# Mutational study of a nanobody designed against a DUF5329 domain

The surface that this binder covers is formed by a helical face carrying tyrosines and charged side chains, together with neighbouring loops that present asparagines, serines and a leucine. It belongs to a DUF5329 domain-containing protein from Gammaproteobacteria, and the binder is a 123-residue nanobody (VHH). Every structure and outcome described here is a computed view of the interface, and none is a laboratory measurement.

Target sequence: MFLRVIKNALLLPFVLALSTQVFAVQSDEIKHLLAYVEATDCQYERNGKHHNGSEALAHIRKKYDYYQDDIQSAEDFIKYAATKSNLSGKHYKVHCDNQKSIKSSDWLKAELSAFRKAQN

Starting nanobody: DVQLVESGGGLVQPGGSLRLSCAASGRTFSIAAMGWFRQAPGKEREFIGAIDWLEDIIYYALSEKGRFTISRDNSKNTLYLQMNSLRPEDTAVYYCAATRYAAGPSDRYWDYWGQGTLVTVSS

Computed backbone of the complex, before any changes:
Amino acid sequence: MFLRVIKNALLLPFVLALSTQVFAVQSDEIKHLLAYVEATDCQYERNGKHHNGSEALAHIRKKYDYYQDDIQSAEDFIKYAATKSNLSGKHYKVHCDNQKSIKSSDWLKAELSAFRKAQN
Amino acid sequence: DVQLVESGGGLVQPGGSLRLSCAASGRTFSIAAMGWFRQAPGKEREFIGAIDWLEDIIYYALSEKGRFTISRDNSKNTLYLQMNSLRPEDTAVYYCAATRYAAGPSDRYWDYWGQGTLVTVSS
Repeated sequence: MFLRVIKNALLLPFVLALSTQVFAVQSDEIKHLLAYVEATDCQYERNGKHHNGSEALAHIRKKYDYYQDDIQSAEDFIKYAATKSNLSGKHYKVHCDNQKSIKSSDWLKAELSAFRKAQN
Repeated sequence: DVQLVESGGGLVQPGGSLRLSCAASGRTFSIAAMGWFRQAPGKEREFIGAIDWLEDIIYYALSEKGRFTISRDNSKNTLYLQMNSLRPEDTAVYYCAATRYAAGPSDRYWDYWGQGTLVTVSS
């Protein structure tokens, strides 16, 4: 009786600490990507129309909120909120000066990789 | 909450035209997209097309290319489906749907549904 209570009490704080740490890392990465989108000077293309960073962020945040139960990582965030229109199937694209356009998903994956390297 | 009410269904002869309406009421300021589905007897619900404010697009399923037109009024409270050159295969219950978020071509993307309006295309 007493040993089971101590065992369960010790396990509960340990599980909560691990969950909090994992959530904090994923939250920091997603926050970074959101700021990266907002700050861009590139044009964000959605369904053939171009948007600035602030407009792109507003759209991406709405999709993030919709898919929040499906998003547990920065990779999930990119997949569900910043990859393509579900209705048209068209991938979002980014147009930067003097560069070939790239998919939004590739653009954010590259930034995620750079962000992770900087954390080391 | 959002309520959707379809109207304009009925009996029409092959080759005829019909215009369906969907009136939205309640907290309509939160609607990001509205669309049309239909369900023929014994078949799964089929996506027809949608207007999506978030994606800034009007999208049609390929099977209905050129015969159906989706539009809305200035208030964004009423969605229309203009159906031309109707065929017996168009006989179905037609549903209006709405979502606050990202629209998609399957019914799982849509938060609010009307009760449907029956369209019968027969001689």

Residues are numbered sequentially along each chain, without an antibody numbering scheme, and the nanobody's three variable loops are called CDR1, CDR2 and CDR3. Each round mutates the best design so far and is judged against it.

1. I'd call D52→I + E55→L + Y59→L, all in CDR2, a heavy loser for predicted binding. In the starting design, binder E55 hydrogen-bonds to target N47, H59 and Y92, while D52 rests against target L87 and Y59 against L87 and S88. The variant cannot be placed reliably on the target, so its contacts are unknown. Leucine cannot reproduce the side-chain hydrogen bonds of glutamate, which is a plausible cost, although the three mutations are not separated here. The starting design is retained.

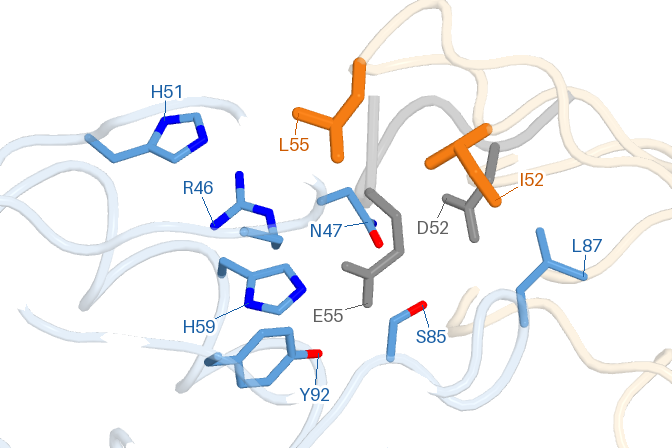
Binder E55→L and D52→I near target N47, H59, L87 and Y92, with the variant laid onto the earlier pose, old side chains in gray, new ones in orange and target residues in blue. Only one of the repeated predictions is pictured each time, with dashes for its possible hydrogen bonds; a bond that most other predictions lack is treated as absent in the text.

2. The A33→V variant, built from the starting design, is predicted to be the stronger binder. Alanine at this CDR1 position has no steady contact, whereas valine just reaches target N86 and L87, and the whole pose shifts. Binder A32 gains packing and a backbone hydrogen bond with target Y66, and the W53 backbone bonds to target K62. In exchange, framework F47 leaves target L87, and the backbones of L54 and E55 lose bonds to target R46 and N47, respectively. Since valine itself touches so little, the benefit probably comes from reseating the nanobody. V33 is carried forward.

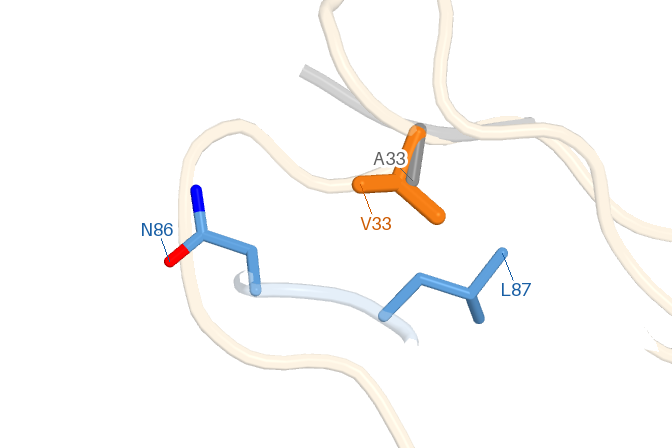
Binder A33→V beside target N86 and L87, with the old binder laid onto the new pose.

3. With Y101→H in CDR3, the modelled grip on the target loosens. The tyrosine lies against target Y67, D70 and Y80 and hydrogen-bonds to D70. Histidine stays in touch with both target tyrosines but loses D70 altogether. A smaller ring thus seems sufficient for aromatic contact, while the longer, hydroxyl-tipped side chain is better placed to reach the carboxylate. Y101 stays.

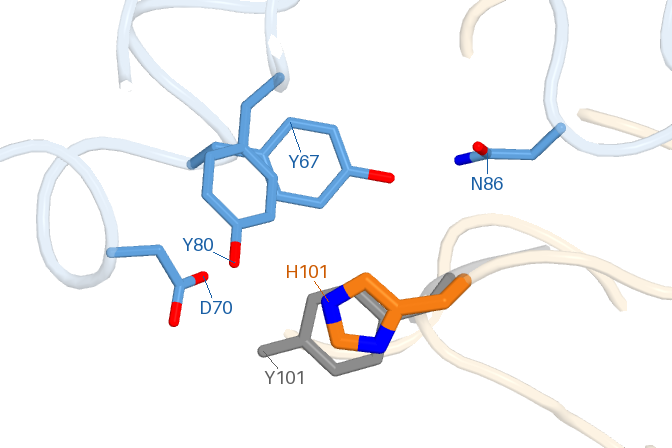
Binder Y101→H among target Y67, D70, Y80 and N86.

4. The L54→P variant's predicted grip is far looser than before. Leucine at this CDR2 position spreads across target K62, K63, Y66 and Y67, where aromatic rings and the aliphatic stems of lysines suit a nonpolar partner. Proline keeps only Y66. Binder R100 also loses its packing against target Y66, as does Y101 against D70, and new hydrogen bonds from I31 and D52 do not compensate. Reduced coverage of the helix is a likely cause, perhaps compounded by proline's restriction of the loop backbone. The mutation is discarded.

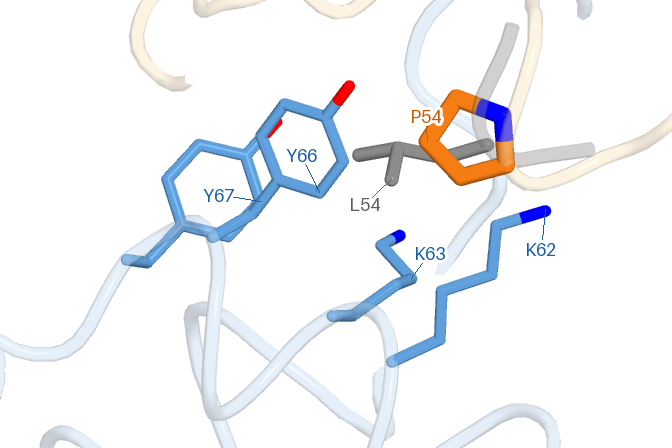
Binder L54→P facing target K62, K63, Y66 and Y67.

5. A32→W + R100→L + A102→L, spanning CDR1 and CDR3, loses by a wide margin in computed binding. Beforehand, binder A32 sits against target Y66 and A102 grazes N86. R100 packs against target Y66, hydrogen-bonds to its backbone, bonds through its own backbone to Y67 and forms a salt bridge with D70. No dependable pose emerges for the variant. Leucine cannot supply that salt bridge and tryptophan may crowd Y66, but the individual effects are unresolved. None of the three is kept.

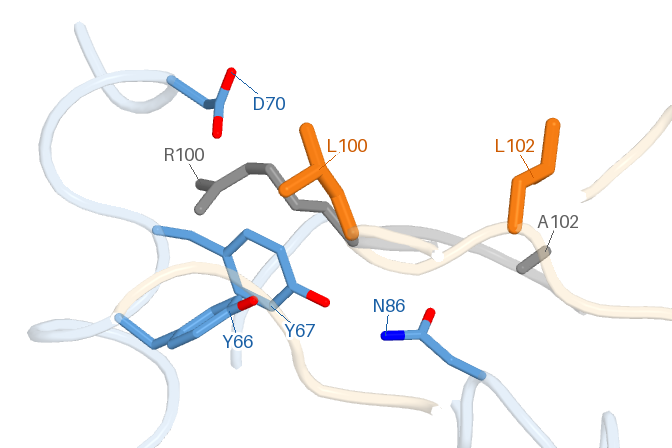
Binder R100→L and A102→L near target Y66, Y67, D70 and N86, with the variant laid onto the earlier pose.

6. Built from the best design so far, the R100→Y variant is expected to be much the weaker binder. Tyrosine still lies against target Y66 and makes a backbone hydrogen bond to it, but arginine's salt bridge to D70 and bond to Y67 disappear. The disturbance reaches CDR2, where E55 loses its hydrogen bonds to target N47 and H59 and I57 leaves L87, although the L54 backbone gains a bond to H59. Aromatic packing appears to be a poor substitute for a long, positively charged side chain beside D70. R100 is retained.

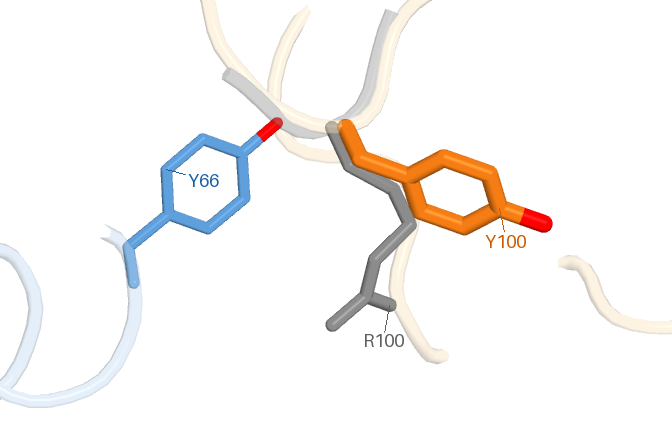
Binder R100→Y beside target Y66, with the old binder laid onto the new pose.

7. The computed grip of the A103→T variant on the target weakens. In CDR3, A103 makes a backbone-to-backbone hydrogen bond with target N86, a residue that threonine only brushes. Binder I57 also loses target L87, and the R100 backbone loses its bond to Y67, while D56 gains a salt bridge with target K62. Even a main-chain bond can depend on the side chain, and the branched threonine may hinder the close approach that alanine allows. Alanine remains.

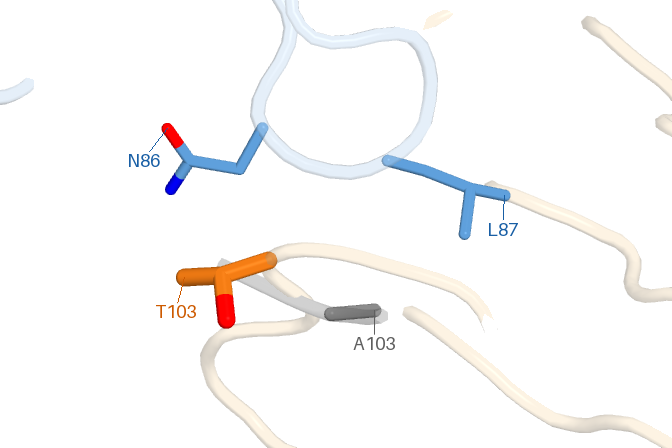
Binder A103→T next to target N86 and L87.

8. I'd call L54→M + Y59→E + R100→E a large loss for predicted binding. The original residues serve both parts of the site, with L54 covering the target helix, Y59 touching loop residue L87 and R100 pairing with D70. The variant's placement is too uncertain to assign new contacts. Glutamate at position 100 would be expected to repel D70, and at position 59 it would bring charge near a nonpolar side chain, but neither effect is isolated. The best design so far is unchanged.

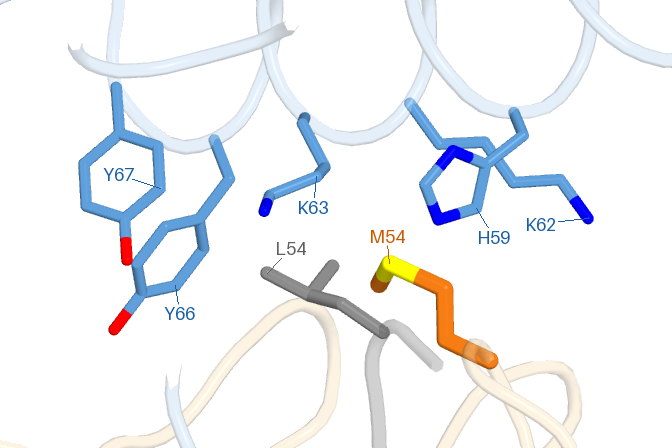
Binder L54→M with target H59, K62, K63, Y66 and Y67.

9. The A50→I variant, altered in CDR2, is modelled as a far weaker binder. Both alanine and isoleucine contact target L87. Elsewhere, binder A103 loses its backbone bond to target N86, and D56 gains the salt bridge with K62. The local contact does not explain so large a decline, though the extra bulk may displace the target loop from CDR3. As in round 7, a poorer outcome accompanies loss of the N86 bond. A50 is kept.

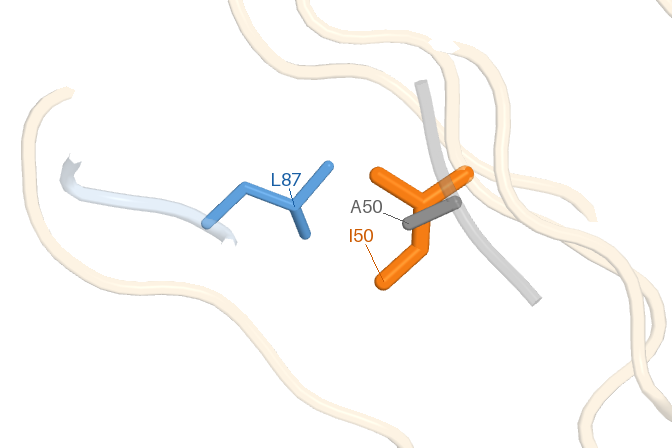
Binder A50→I against target L87.

10. With I31→L + A32→I + I57→S, the predicted grip loosens sharply. Before mutation, I31 in CDR1 lightly touches target Y66, A32 packs and makes a backbone bond there, and I57 in CDR2 lies against target N47 and L87. No trustworthy arrangement is found afterwards. Serine offers L87 little nonpolar surface, and a larger residue at position 32 may obstruct Y66, as suspected in round 5. Both explanations remain tentative, and the set is dropped.

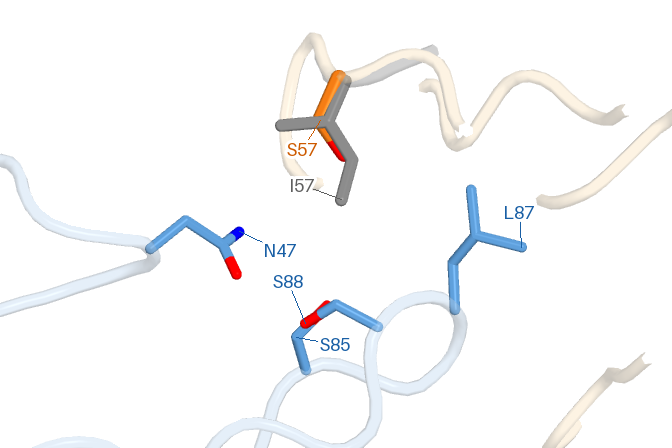
Binder I57→S near target N47, S85, L87 and S88.

11. The I57→F + R100→K + Y101→H variant's modelled grip is much looser than before. Phenylalanine keeps isoleucine's contacts with target N47 and L87 and adds S88. Lysine preserves the D70 salt bridge and the bond to Y67 but lacks arginine's hydrogen bond to the Y66 backbone. Histidine loses the D70 hydrogen bond and only skims its neighbours, while binder I31 gains a backbone bond to target Y66. Y101→H is already unfavourable alone, and the further decline cannot be apportioned. Keeping the positive charge evidently does not rescue this combination, which is set aside.

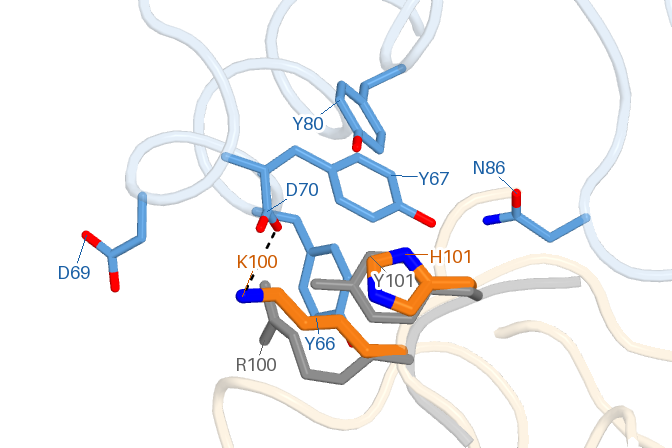
Binder R100→K and Y101→H among target Y66, Y67, D70, Y80 and N86.

12. I31→V + I57→V + R100→Y, with one mutation in each CDR, loses heavily in expected binding. The valines shorten side chains that previously meet target Y66 (I31) and target N47 and L87 (I57), and the tyrosine removes the charge that pairs with D70. The variant settles into no credible pose. Because R100→Y alone causes a large decline in round 6, this result says little about either valine. The design from round 2 remains the best so far.

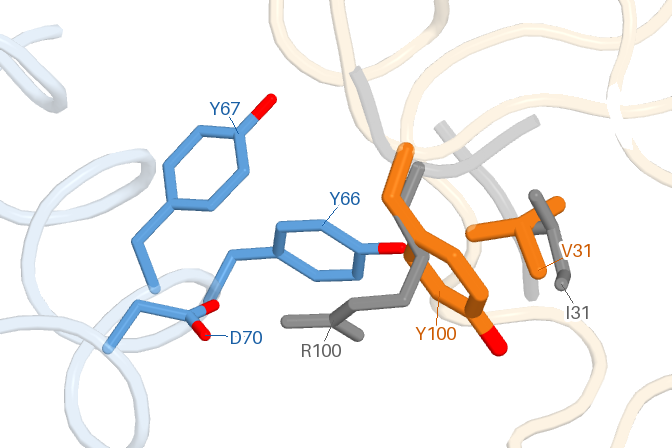
Binder R100→Y and I31→V near target Y66, Y67 and D70.

13. The F29→S + E55→D + D107→P variant, built from that design, is predicted to be the stronger binder. In CDR1, F29 has no steady contact, whereas S29 makes a backbone hydrogen bond to target Y66. In CDR2, D55 gives up glutamate's salt bridge with target K63 and backbone bond to R46, but keeps the hydrogen bonds to N47, H59 and Y92 and adds one to S85. Position 107 in CDR3 has no steady contact in either form. Further bonds join the binder's I31 backbone to target Y66, D52 to the L87 backbone, and the L54 backbone to H59. The shorter acid may let CDR2 sit closer, but no single mutation can be credited. All three are carried forward.

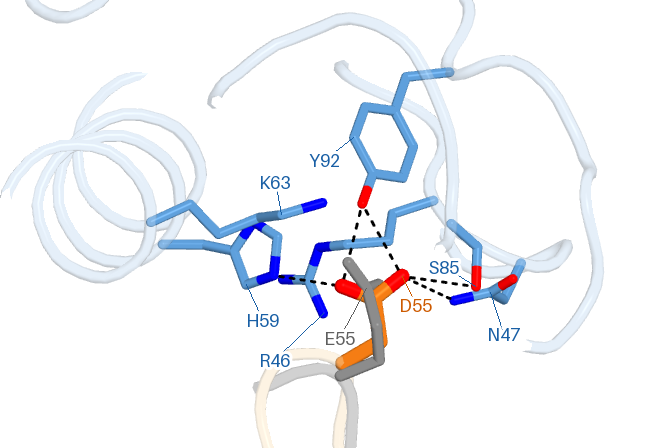
Binder E55→D surrounded by target R46, N47, H59, K63, S85 and Y92.

14. With D55→Q, the computed grip on the target loosens greatly. Aspartate hydrogen-bonds to target N47, H59, S85 and Y92 and rests against R46, whereas the glutamine variant has no reliable pose. Glutamine is about as long as the glutamate accommodated earlier, so length alone is an unlikely explanation. More probably, this cluster of hydrogen-bond donors and nearby basic residues prefers a charged carboxylate to a neutral amide. D55 is retained.

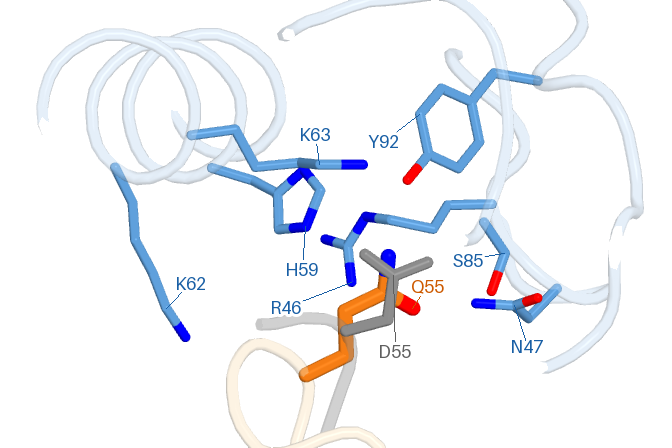
Binder D55→Q near target R46, N47, H59, S85 and Y92, with the variant laid onto the earlier pose.

15. The I51→H variant's predicted grip is neither appreciably tighter nor looser than before. At this CDR2 position, isoleucine and histidine alike make only glancing contact with target L87, which may explain why such different chemistry is tolerated. The salt bridge between binder D56 and target K62 is lost without evident cost. Since it also appears in the unfavourable variants of rounds 7 and 9, it probably contributes little. I51 stays.

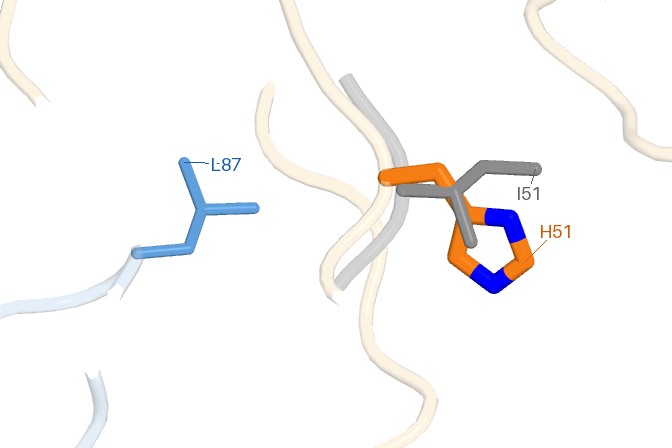
Binder I51→H beside target L87.

The best design overall is that of round 13, which carries F29→S + A33→V + E55→D + D107→P relative to the start. Its interface is modelled with confidence, and its predicted binding is far better than that of the starting nanobody.

Final nanobody: DVQLVESGGGLVQPGGSLRLSCAASGRTSSIAVMGWFRQAPGKEREFIGAIDWLDDIIYYALSEKGRFTISRDNSKNTLYLQMNSLRPEDTAVYYCAATRYAAGPSPRYWDYWGQGTLVTVSS

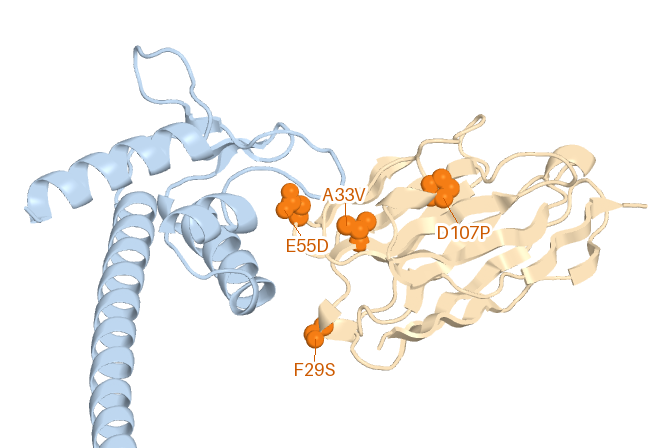
The whole final complex, with the target in pale blue, the binder in pale orange and the side chains that differ from the start as orange spheres.

Taken together, the predictions favour a binder that holds the target's helical face and adjacent loops at once. Along the helix, they favour leucine at binder position 54 to cover K63, Y66 and Y67, arginine at 100 to engage Y66 and D70, and tyrosine at 101 to meet Y67 and Y80 while bonding to D70. Target Y66 also takes backbone hydrogen bonds from binder positions 29, 31 and 32. The polar site formed by target N47, H59, S85 and Y92 appears to want a carboxylate at position 55, which is aspartate in the best combination.

Around target N86 and L87, the preference is for modest nonpolar side chains, namely valine at 33 and alanine at 50 and 103, with binder I57 and Y59 flanking L87. The single mutations argue against proline at 54, a neutral amide at 55, tyrosine at 100, histidine at 101 and branched bulk at 50 or 103. Enlarging position 32 also looks unfavourable, although it is tested only alongside other mutations.